The target was a MoaD/ThiS family protein from Chloroflexota.

Target sequence: MKVNFYATLRAIVGTKTVEIDLNHGATIEHLVHAIVKRYPALREQLIDEQGNLQGHIHIFVNGRDVYYLEKDYKTPLQAEDRIDIFPPVGGGQTA

Starting antibody Fv, with its heavy chain (HC) and light chain (LC) each numbered sequentially: VH: EVQLVQSGAEVKKPGSSVKVSCKASGGSVNKNAISWVRQAPGQGLEWMGVIIAIYGFENYAQKFQGRVTITADESTSTAYMELSSLRSEDTAVYYCARGPYHSFGIGYWGQGTLVTVSS VL: NFMLTQPHSVSESPGKTVTISCTRSSGNIGRNYVQWYQQRPGSAPTTVIYENKPFPSGVPDRFSGSIDSSSNSASLTISGLKTEDEADYYCQSYDNRTSEGVFGGGTKLTVL

Predicted starting complex, target first:
Amino acid sequence: MKVNFYATLRAIVGTKTVEIDLNHGATIEHLVHAIVKRYPALREQLIDEQGNLQGHIHIFVNGRDVYYLEKDYKTPLQAEDRIDIFPPVGGGQTA
Amino acid sequence: EVQLVQSGAEVKKPGSSVKVSCKASGGSVNKNAISWVRQAPGQGLEWMGVIIAIYGFENYAQKFQGRVTITADESTSTAYMELSSLRSEDTAVYYCARGPYHSFGIGYWGQGTLVTVSS
Amino acid sequence: NFMLTQPHSVSESPGKTVTISCTRSSGNIGRNYVQWYQQRPGSAPTTVIYENKPFPSGVPDRFSGSIDSSSNSASLTISGLKTEDEADYYCQSYDNRTSEGVFGGGTKLTVL
């Protein structure tokens, strides 16, 4: 599946779009761990010290924030799905 | 309740540019998707692009790539759409629209802004 | 981009039920929600179906959206038709390859 990175995450990866291969029935959690395995520099951005997904990142599946999906981070993915990953909100703009 | 109020009608010459404003009341212009959609006289709706300014995300329909720019100014709660190199076929009502729940979807619509391009 | 094809017009009597179709030319319509918008003459569009459900702000439950994967289509169903439902209706779905919000051509609903 195709995963798109934006802003500071894009800078860390070095490109906008990467292809990540996952087993059938893989979830968004499985995707995030696969991304961190390939791009270890993203670990602190995507995963907390306990190994859970960071609460401040926004992952969009097919144009919708995963937080508002029925199954949240347990949402099953398909190969044709589009993933957009945005960095934590805040910084010097808005709280 | 979200209300989107757009700038007034404009008459433009071919080859010029237009910048339409969209002021939000009761909501953010930076944290939600702001889409622009146009409708030529007697025609259907045509998607132009979207911004989610807080994420640095922008996307434009291929047809308008290079001619359209969507921006947002949180300090004034106003989004803008600028269309350059105007042609007569750009005569349309231009709508801004905002998604309600962190999605690329459209929930709330502005009243529309007529842009007339005539020689 | 894929195309969304709607019938040009439909009509039905007050109190009856009407269904407006929206067929996707390629790809799987079931991977994206289908949005529906109502536009009365001289007015801006309003959202009636958001993420396959009636939009919370003022849309009555007699409006419903559905997806049929076998025909690769979406439907807007309006039960208990009222004369105020007479309008143009547009479907929209997101194209994952281009990130564009594709609109159908629109359907004029006449309530006789």

Binding was never measured; all structures and outcomes described here are computational predictions.

## Mutant 1: LC Tyr94Leu

LC Tyr94Leu, in CDR-L3, was a predicted gain, and the mutant became the parent. The tyrosine had only grazed target Asn62, and the leucine made similarly marginal contact with target Arg82, but the binding pose shifted. HC Tyr55 left target His58 for Tyr6 and Pro87, forming a hydrogen bond to the proline's backbone, while HC Phe57 lost its packing with target Phe86 and HC Phe104 with target Phe60. The smaller side chain may have let the antibody settle differently, although its own contacts did not explain the gain.

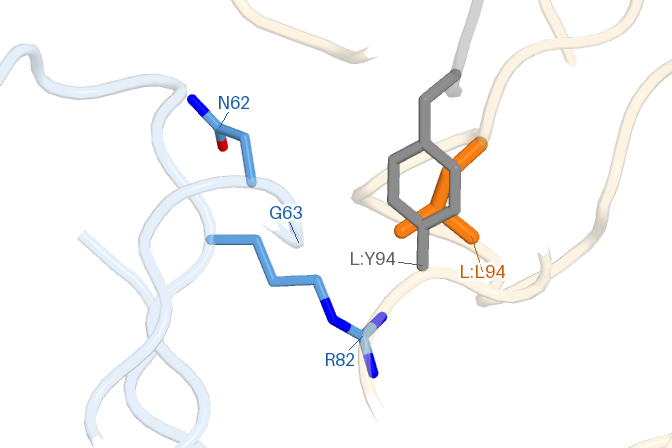
LC Tyr94Leu, with the old side chain in gray, the new one in orange and target Asn62, Gly63 and Arg82 in blue. Each close-up shows one of several predicted models, with close polar atoms joined by dashes; a bond that most other predictions lack is treated as absent in the text.

## Mutant 2: LC Tyr33Ser

The CDR-L1 mutation LC Tyr33Ser was predicted to be harmful and was not retained. The tyrosine had rested against target Arg64, which the serine scarcely reached. An aromatic ring offers a broad surface to the long side chain of arginine, and losing that surface probably accounted for the result.

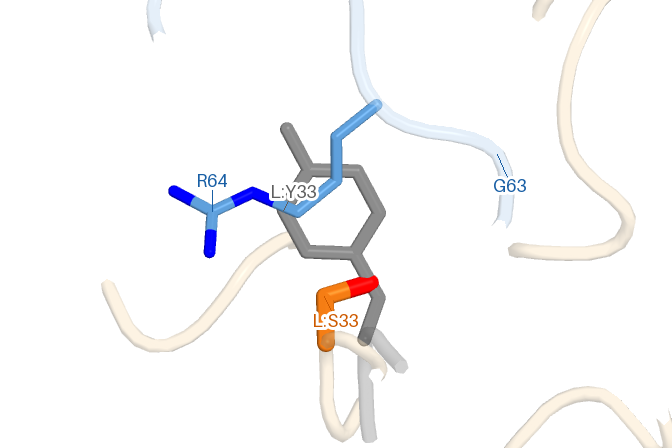
LC Tyr33Ser beside target Gly63 and Arg64.

## Mutant 3: LC Asn96Arg

With LC Asn96Arg, in CDR-L3, the antibody was expected to be a much weaker binder, so the parent was kept. The asparagine had formed hydrogen bonds to target Asn62 and the backbone of Glu80 while lying against target Arg82. The mutant could not be placed reliably on the target. A long, positive side chain plausibly disrupted these short-range bonds and brought like charge close to target Arg82.

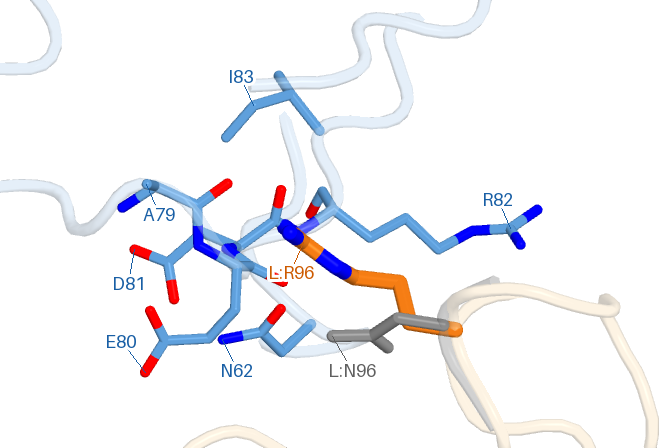
LC Asn96Arg overlaid on the parent's pose, with target Asn62, Glu80, Asp81 and Arg82.

## Mutant 4: HC Tyr55Phe

HC Tyr55Phe, in CDR-H2, was predicted to be harmless but offered no advantage, and tyrosine stayed. Both rings contacted target Tyr6, Phe86, Pro87 and Val89, and both residues bonded through their backbone to target Arg10. Phenylalanine gave up the hydrogen bond to target Pro87 and added contact with target Ala7. Elsewhere, packing was lost between HC Tyr101 and target Phe60, and between LC Asn32 and target Asn62. The tyrosine hydroxyl thus appeared dispensable on this largely hydrophobic surface.

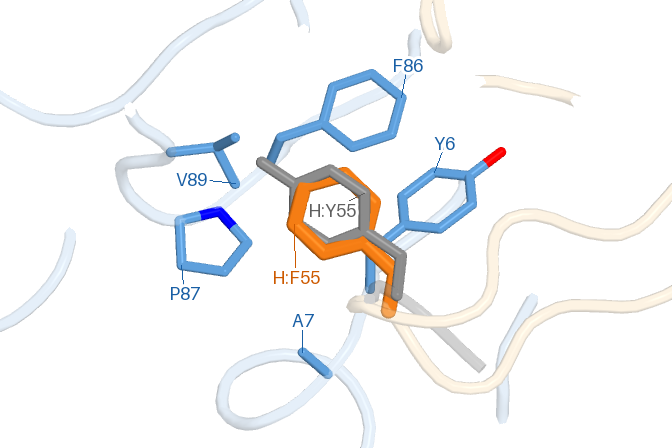
HC Tyr55Phe among target Tyr6, Ala7, Phe86, Pro87 and Val89.

## Mutant 5: HC His102Gly

The CDR-H3 mutant HC His102Gly was superior by the score and replaced the parent. The histidine had leaned on target Phe60 and formed a hydrogen bond to the backbone of target Gly63. Glycine instead made a backbone-to-backbone hydrogen bond with target Asp65, a link that histidine had made in the starting design. The pose shifted again: HC Tyr55 left target Tyr6 and Pro87 to pack and hydrogen-bond with target His58, and HC Phe57 regained target Phe86. The small size and flexibility of glycine may have eased the loop's approach to the target backbone.

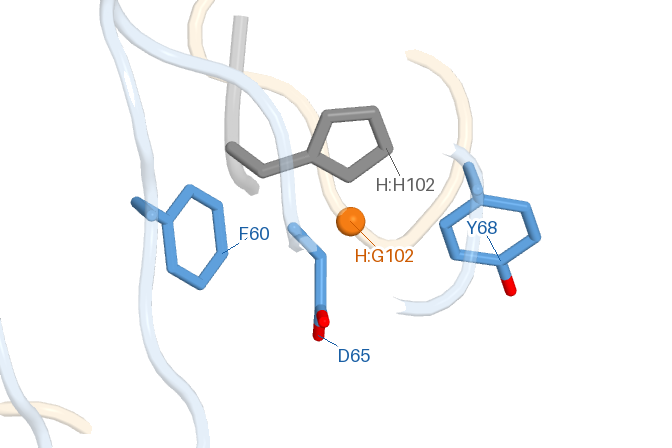
HC His102Gly, with the previous binder overlaid on the new pose, near target Phe60, Asp65 and Tyr68.

## Mutant 6: HC Tyr101Trp

HC Tyr101Trp, at the adjacent CDR-H3 position, gave a predicted loss and was dropped. The tyrosine had only brushed target His58 and Tyr68. Tryptophan formed a hydrogen bond through its backbone to target Arg64, but its larger ring gained no packing. The contacts offered no clear reason for the loss.

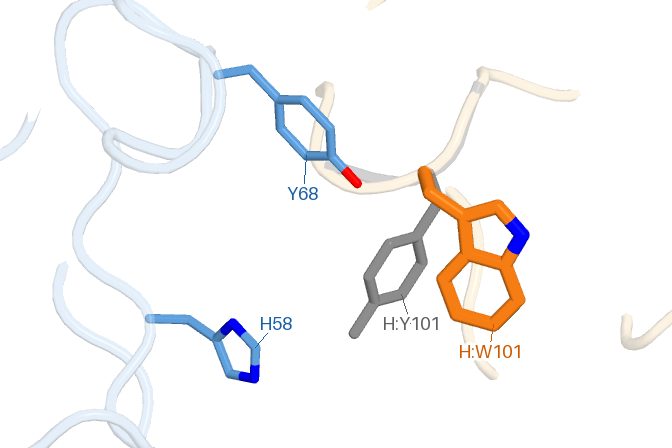
HC Tyr101Trp with target His58 and Tyr68.

## Mutant 7: LC Glu51Trp

LC Glu51Trp, in CDR-L2, was inferior by the score, leaving the parent unchanged. The glutamate had lain against target Arg64 and formed a salt bridge with it. Tryptophan still touched that arginine and also reached target Tyr68, but the salt bridge disappeared, as did the packing of LC Asn96 against target Asn62. Charge pairing seemed to be worth more here than added aromatic surface.

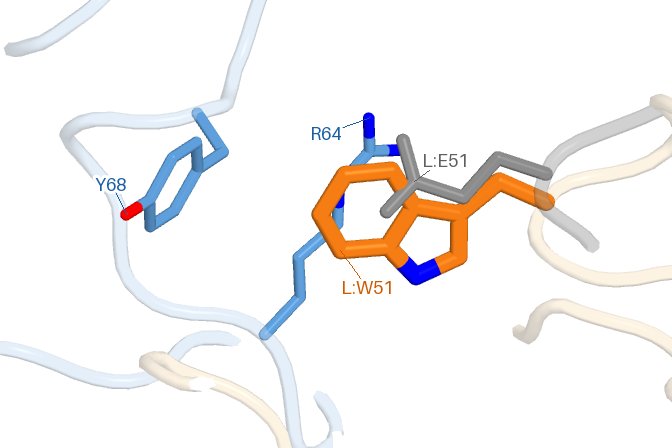
LC Glu51Trp next to target Arg64 and Tyr68.

## Mutant 8: HC Ile54Val and HC Tyr55Asp

Together, the CDR-H2 mutations HC Ile54Val and HC Tyr55Asp were predicted to be very harmful, and neither was kept. In the parent, the isoleucine had contacted target Val89, while the tyrosine had covered target His58, Phe60, Phe86 and Val89 and hydrogen-bonded to the histidine. No dependable complex was predicted for the mutant. Burying a carboxylate against hydrophobic residues is costly, which made aspartate a plausible cause, but its effect could not be separated from that of the shorter valine.

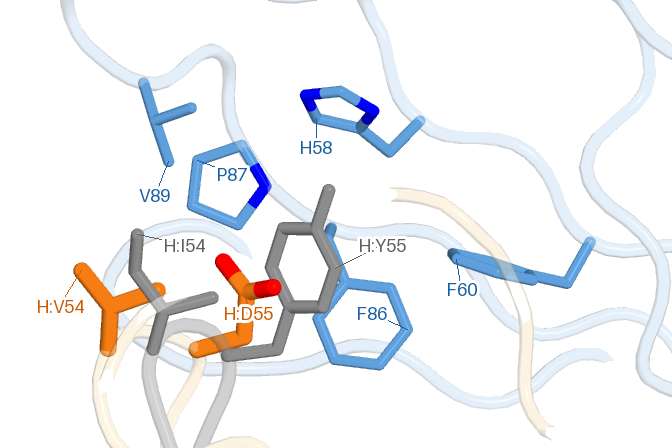
HC Ile54Val and HC Tyr55Asp with target His58, Phe60, Phe86, Pro87 and Val89.

## Mutant 9: HC Tyr55Leu and LC Leu94Met

The mutant combining HC Tyr55Leu and LC Leu94Met was expected to be a stronger binder, and both mutations were carried forward. HC Leu55 remained against target His58, Phe60 and Phe86, without the tyrosine's hydrogen bond or its contact with target Val89. LC Met94 preserved the contact that leucine had by then made with target Asn62 and extended it to Gly63. Leucine apparently sufficed for the aromatic patch, and flexible methionine may have followed the target loop more closely, but neither mutation was tested alone.

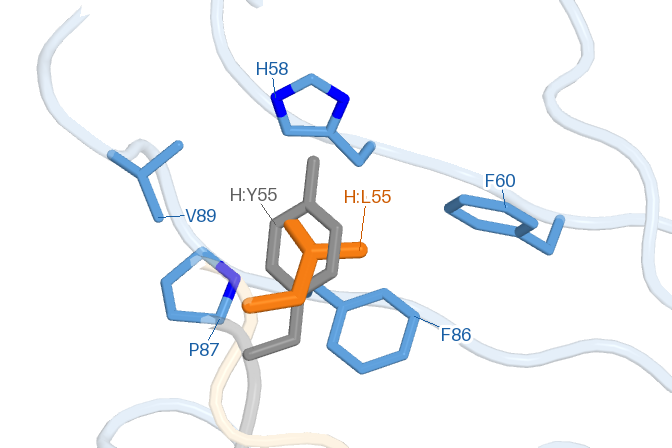
HC Tyr55Leu facing target His58, Phe60, Phe86, Pro87 and Val89.

## Mutant 10: HC Ile54Leu

By the score, HC Ile54Leu was about level with the parent, and isoleucine was retained. Either side chain sat against target Val89. This hydrophobic contact therefore appeared insensitive to where the side chain branched.

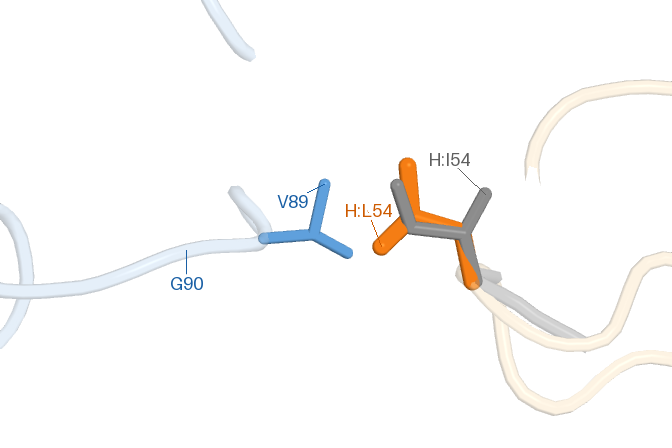
HC Ile54Leu alongside target Val89 and Gly90.

## Mutant 11: HC Gly102Arg

HC Gly102Arg produced a large predicted loss and was discarded. The glycine backbone had formed hydrogen bonds with target Arg64 and the backbone of target Asp65; with arginine, the pose was too uncertain to interpret. Histidine had been accommodated here, though less favorably than glycine. Arginine's greater length and positive charge, close to target Arg64, may have prevented the two backbones from meeting.

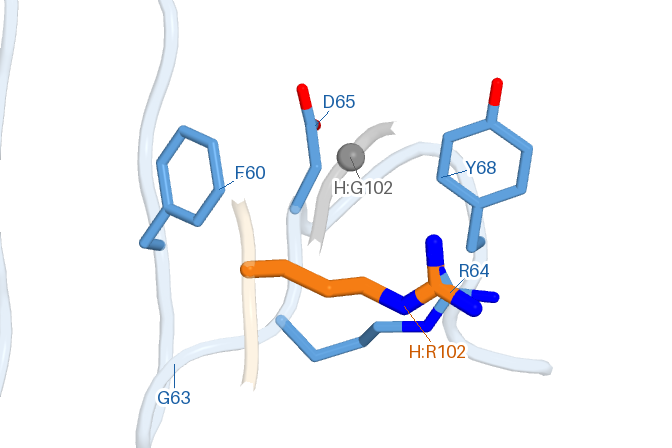
HC Gly102Arg superimposed on the parent's pose, with target Phe60, Gly63, Arg64, Asp65 and Tyr68.

## Mutant 12: HC Phe57Gln

In CDR-H2, HC Phe57Gln was far inferior by the score, and the parent stood. The phenylalanine had nestled against target Tyr6 and Phe86, both on strands, whereas the mutant yielded no trustworthy binding pose. A flexible, polar amide was probably a poor substitute for a ring within this aromatic cluster.

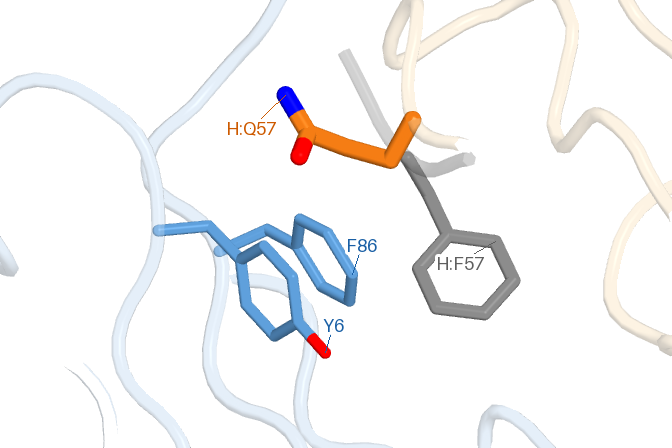
HC Phe57Gln with target Tyr6 and Phe86.

## Mutant 13: HC Phe104Arg and LC Arg31Leu

Pairing HC Phe104Arg in CDR-H3 with LC Arg31Leu in CDR-L1 was predicted to be severely harmful, and both were rejected. The phenylalanine had contacted target Phe60, Gly63 and Asp84 and shared a backbone-to-backbone hydrogen bond with the glycine. LC Arg31 had formed a salt bridge with target Asp81, touched target Gln78 and Glu80, and bonded through its backbone to target Asn62. The mutant's position on the target could not be established. Adding charge at a hydrophobic contact, removing the salt bridge, or both could have been responsible.

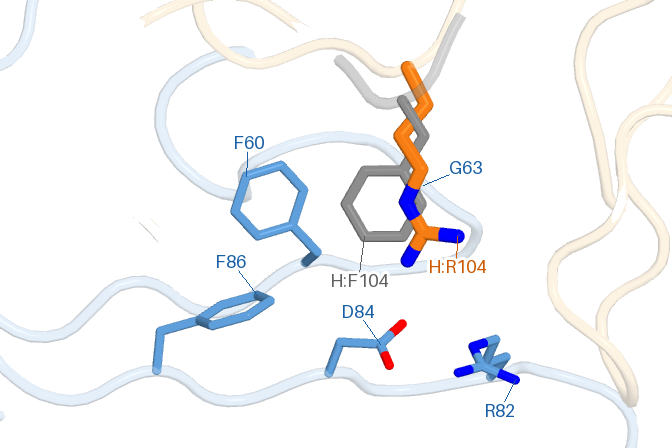
HC Phe104Arg overlaid on the parent's pose, with target Phe60, Gly63, Arg82, Asp84 and Phe86.

## Mutant 14: LC Ser99Ala

LC Ser99Ala, in CDR-L3, was predicted to be helpful and was incorporated into the parent. The serine had hydrogen-bonded to target Arg82 in the starting design but by this stage only skimmed it. Alanine sat against the same arginine. A methyl group may have suited this contact better than a hydroxyl that no longer had a partner on the target.

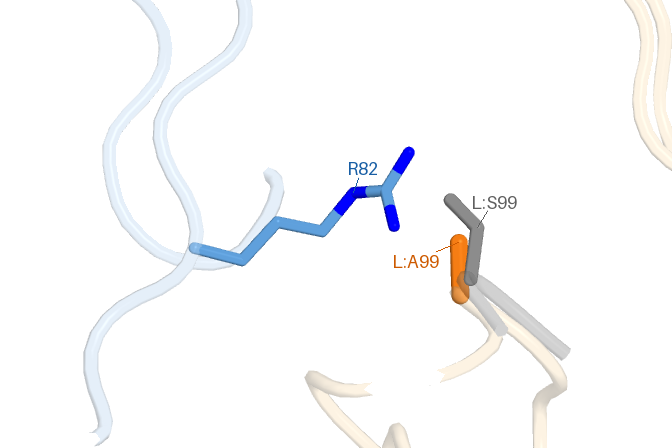
LC Ser99Ala beside target Arg82.

## Mutant 15: HC Phe104Gln

The HC Phe104Gln mutant was expected to be a weaker binder and was not adopted. Glutamine preserved both the contact and the backbone hydrogen bond with target Gly63 but lost the ring's packing against target Phe60 and Asp84. Elsewhere, HC Ile52 came against target Phe60, and LC Glu51 lost its packing with target Arg64. The result suggested that the ring mattered in addition to the backbone bond.

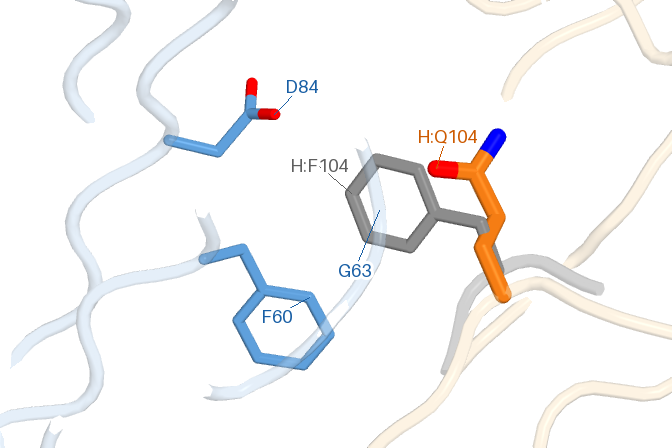
HC Phe104Gln near target Phe60, Gly63 and Asp84.

## Final design and target preferences

Mutant 14 was the best of the series, far superior to the starting design by the score and with a confidently predicted interface. It differed from the start by HC Tyr55Leu, HC His102Gly, LC Tyr94Met and LC Ser99Ala.

Final sequence: VH: EVQLVQSGAEVKKPGSSVKVSCKASGGSVNKNAISWVRQAPGQGLEWMGVIIAILGFENYAQKFQGRVTITADESTSTAYMELSSLRSEDTAVYYCARGPYGSFGIGYWGQGTLVTVSS VL: NFMLTQPHSVSESPGKTVTISCTRSSGNIGRNYVQWYQQRPGSAPTTVIYENKPFPSGVPDRFSGSIDSSSNSASLTISGLKTEDEADYYCQSMDNRTAEGVFGGGTKLTVL

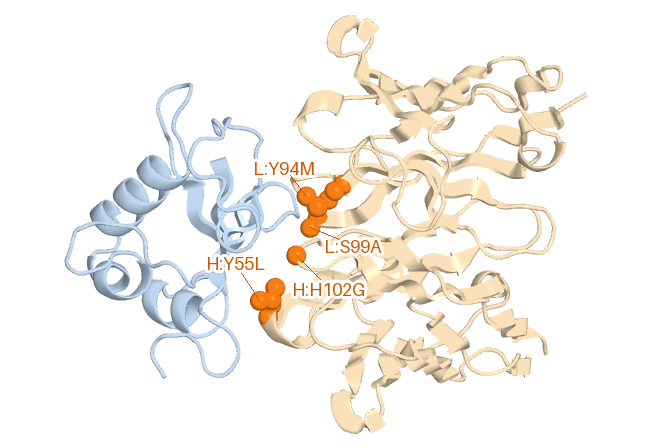
The final complex, with the target in pale blue, the binder in pale orange and the side chains that differ from the start as orange spheres.

The predictions favored hydrophobic HC residues over the target's strands: HC Phe57 against target Tyr6 and Phe86, HC Phe104 against target Phe60, and leucine or an aromatic residue at HC 55. Isoleucine and leucine served about equally at HC 54 against target Val89. Along the target loop, they favored backbone hydrogen bonds from HC Phe104 to target Gly63 and from HC 102, preferably glycine, to target Asp65.

On the LC, the favored contacts were more polar. LC Glu51 and Tyr33 gave target Arg64 an opposite charge and an aromatic surface, and LC Asn96 hydrogen-bonded to target Asn62 and Glu80. LC Arg31 paired with target Asp81, although its contribution was never isolated. Leucine or methionine at LC 94 and alanine at LC 99 completed the preferred set.

The predictions disfavored glutamine in place of HC Phe57 or Phe104, serine at LC 33, tryptophan at HC 101 or LC 51, and arginine at HC 102 or LC 96, each near a target arginine. Charged residues at HC 55 and HC 104 also appeared unfavorable, though that evidence came only from double mutants.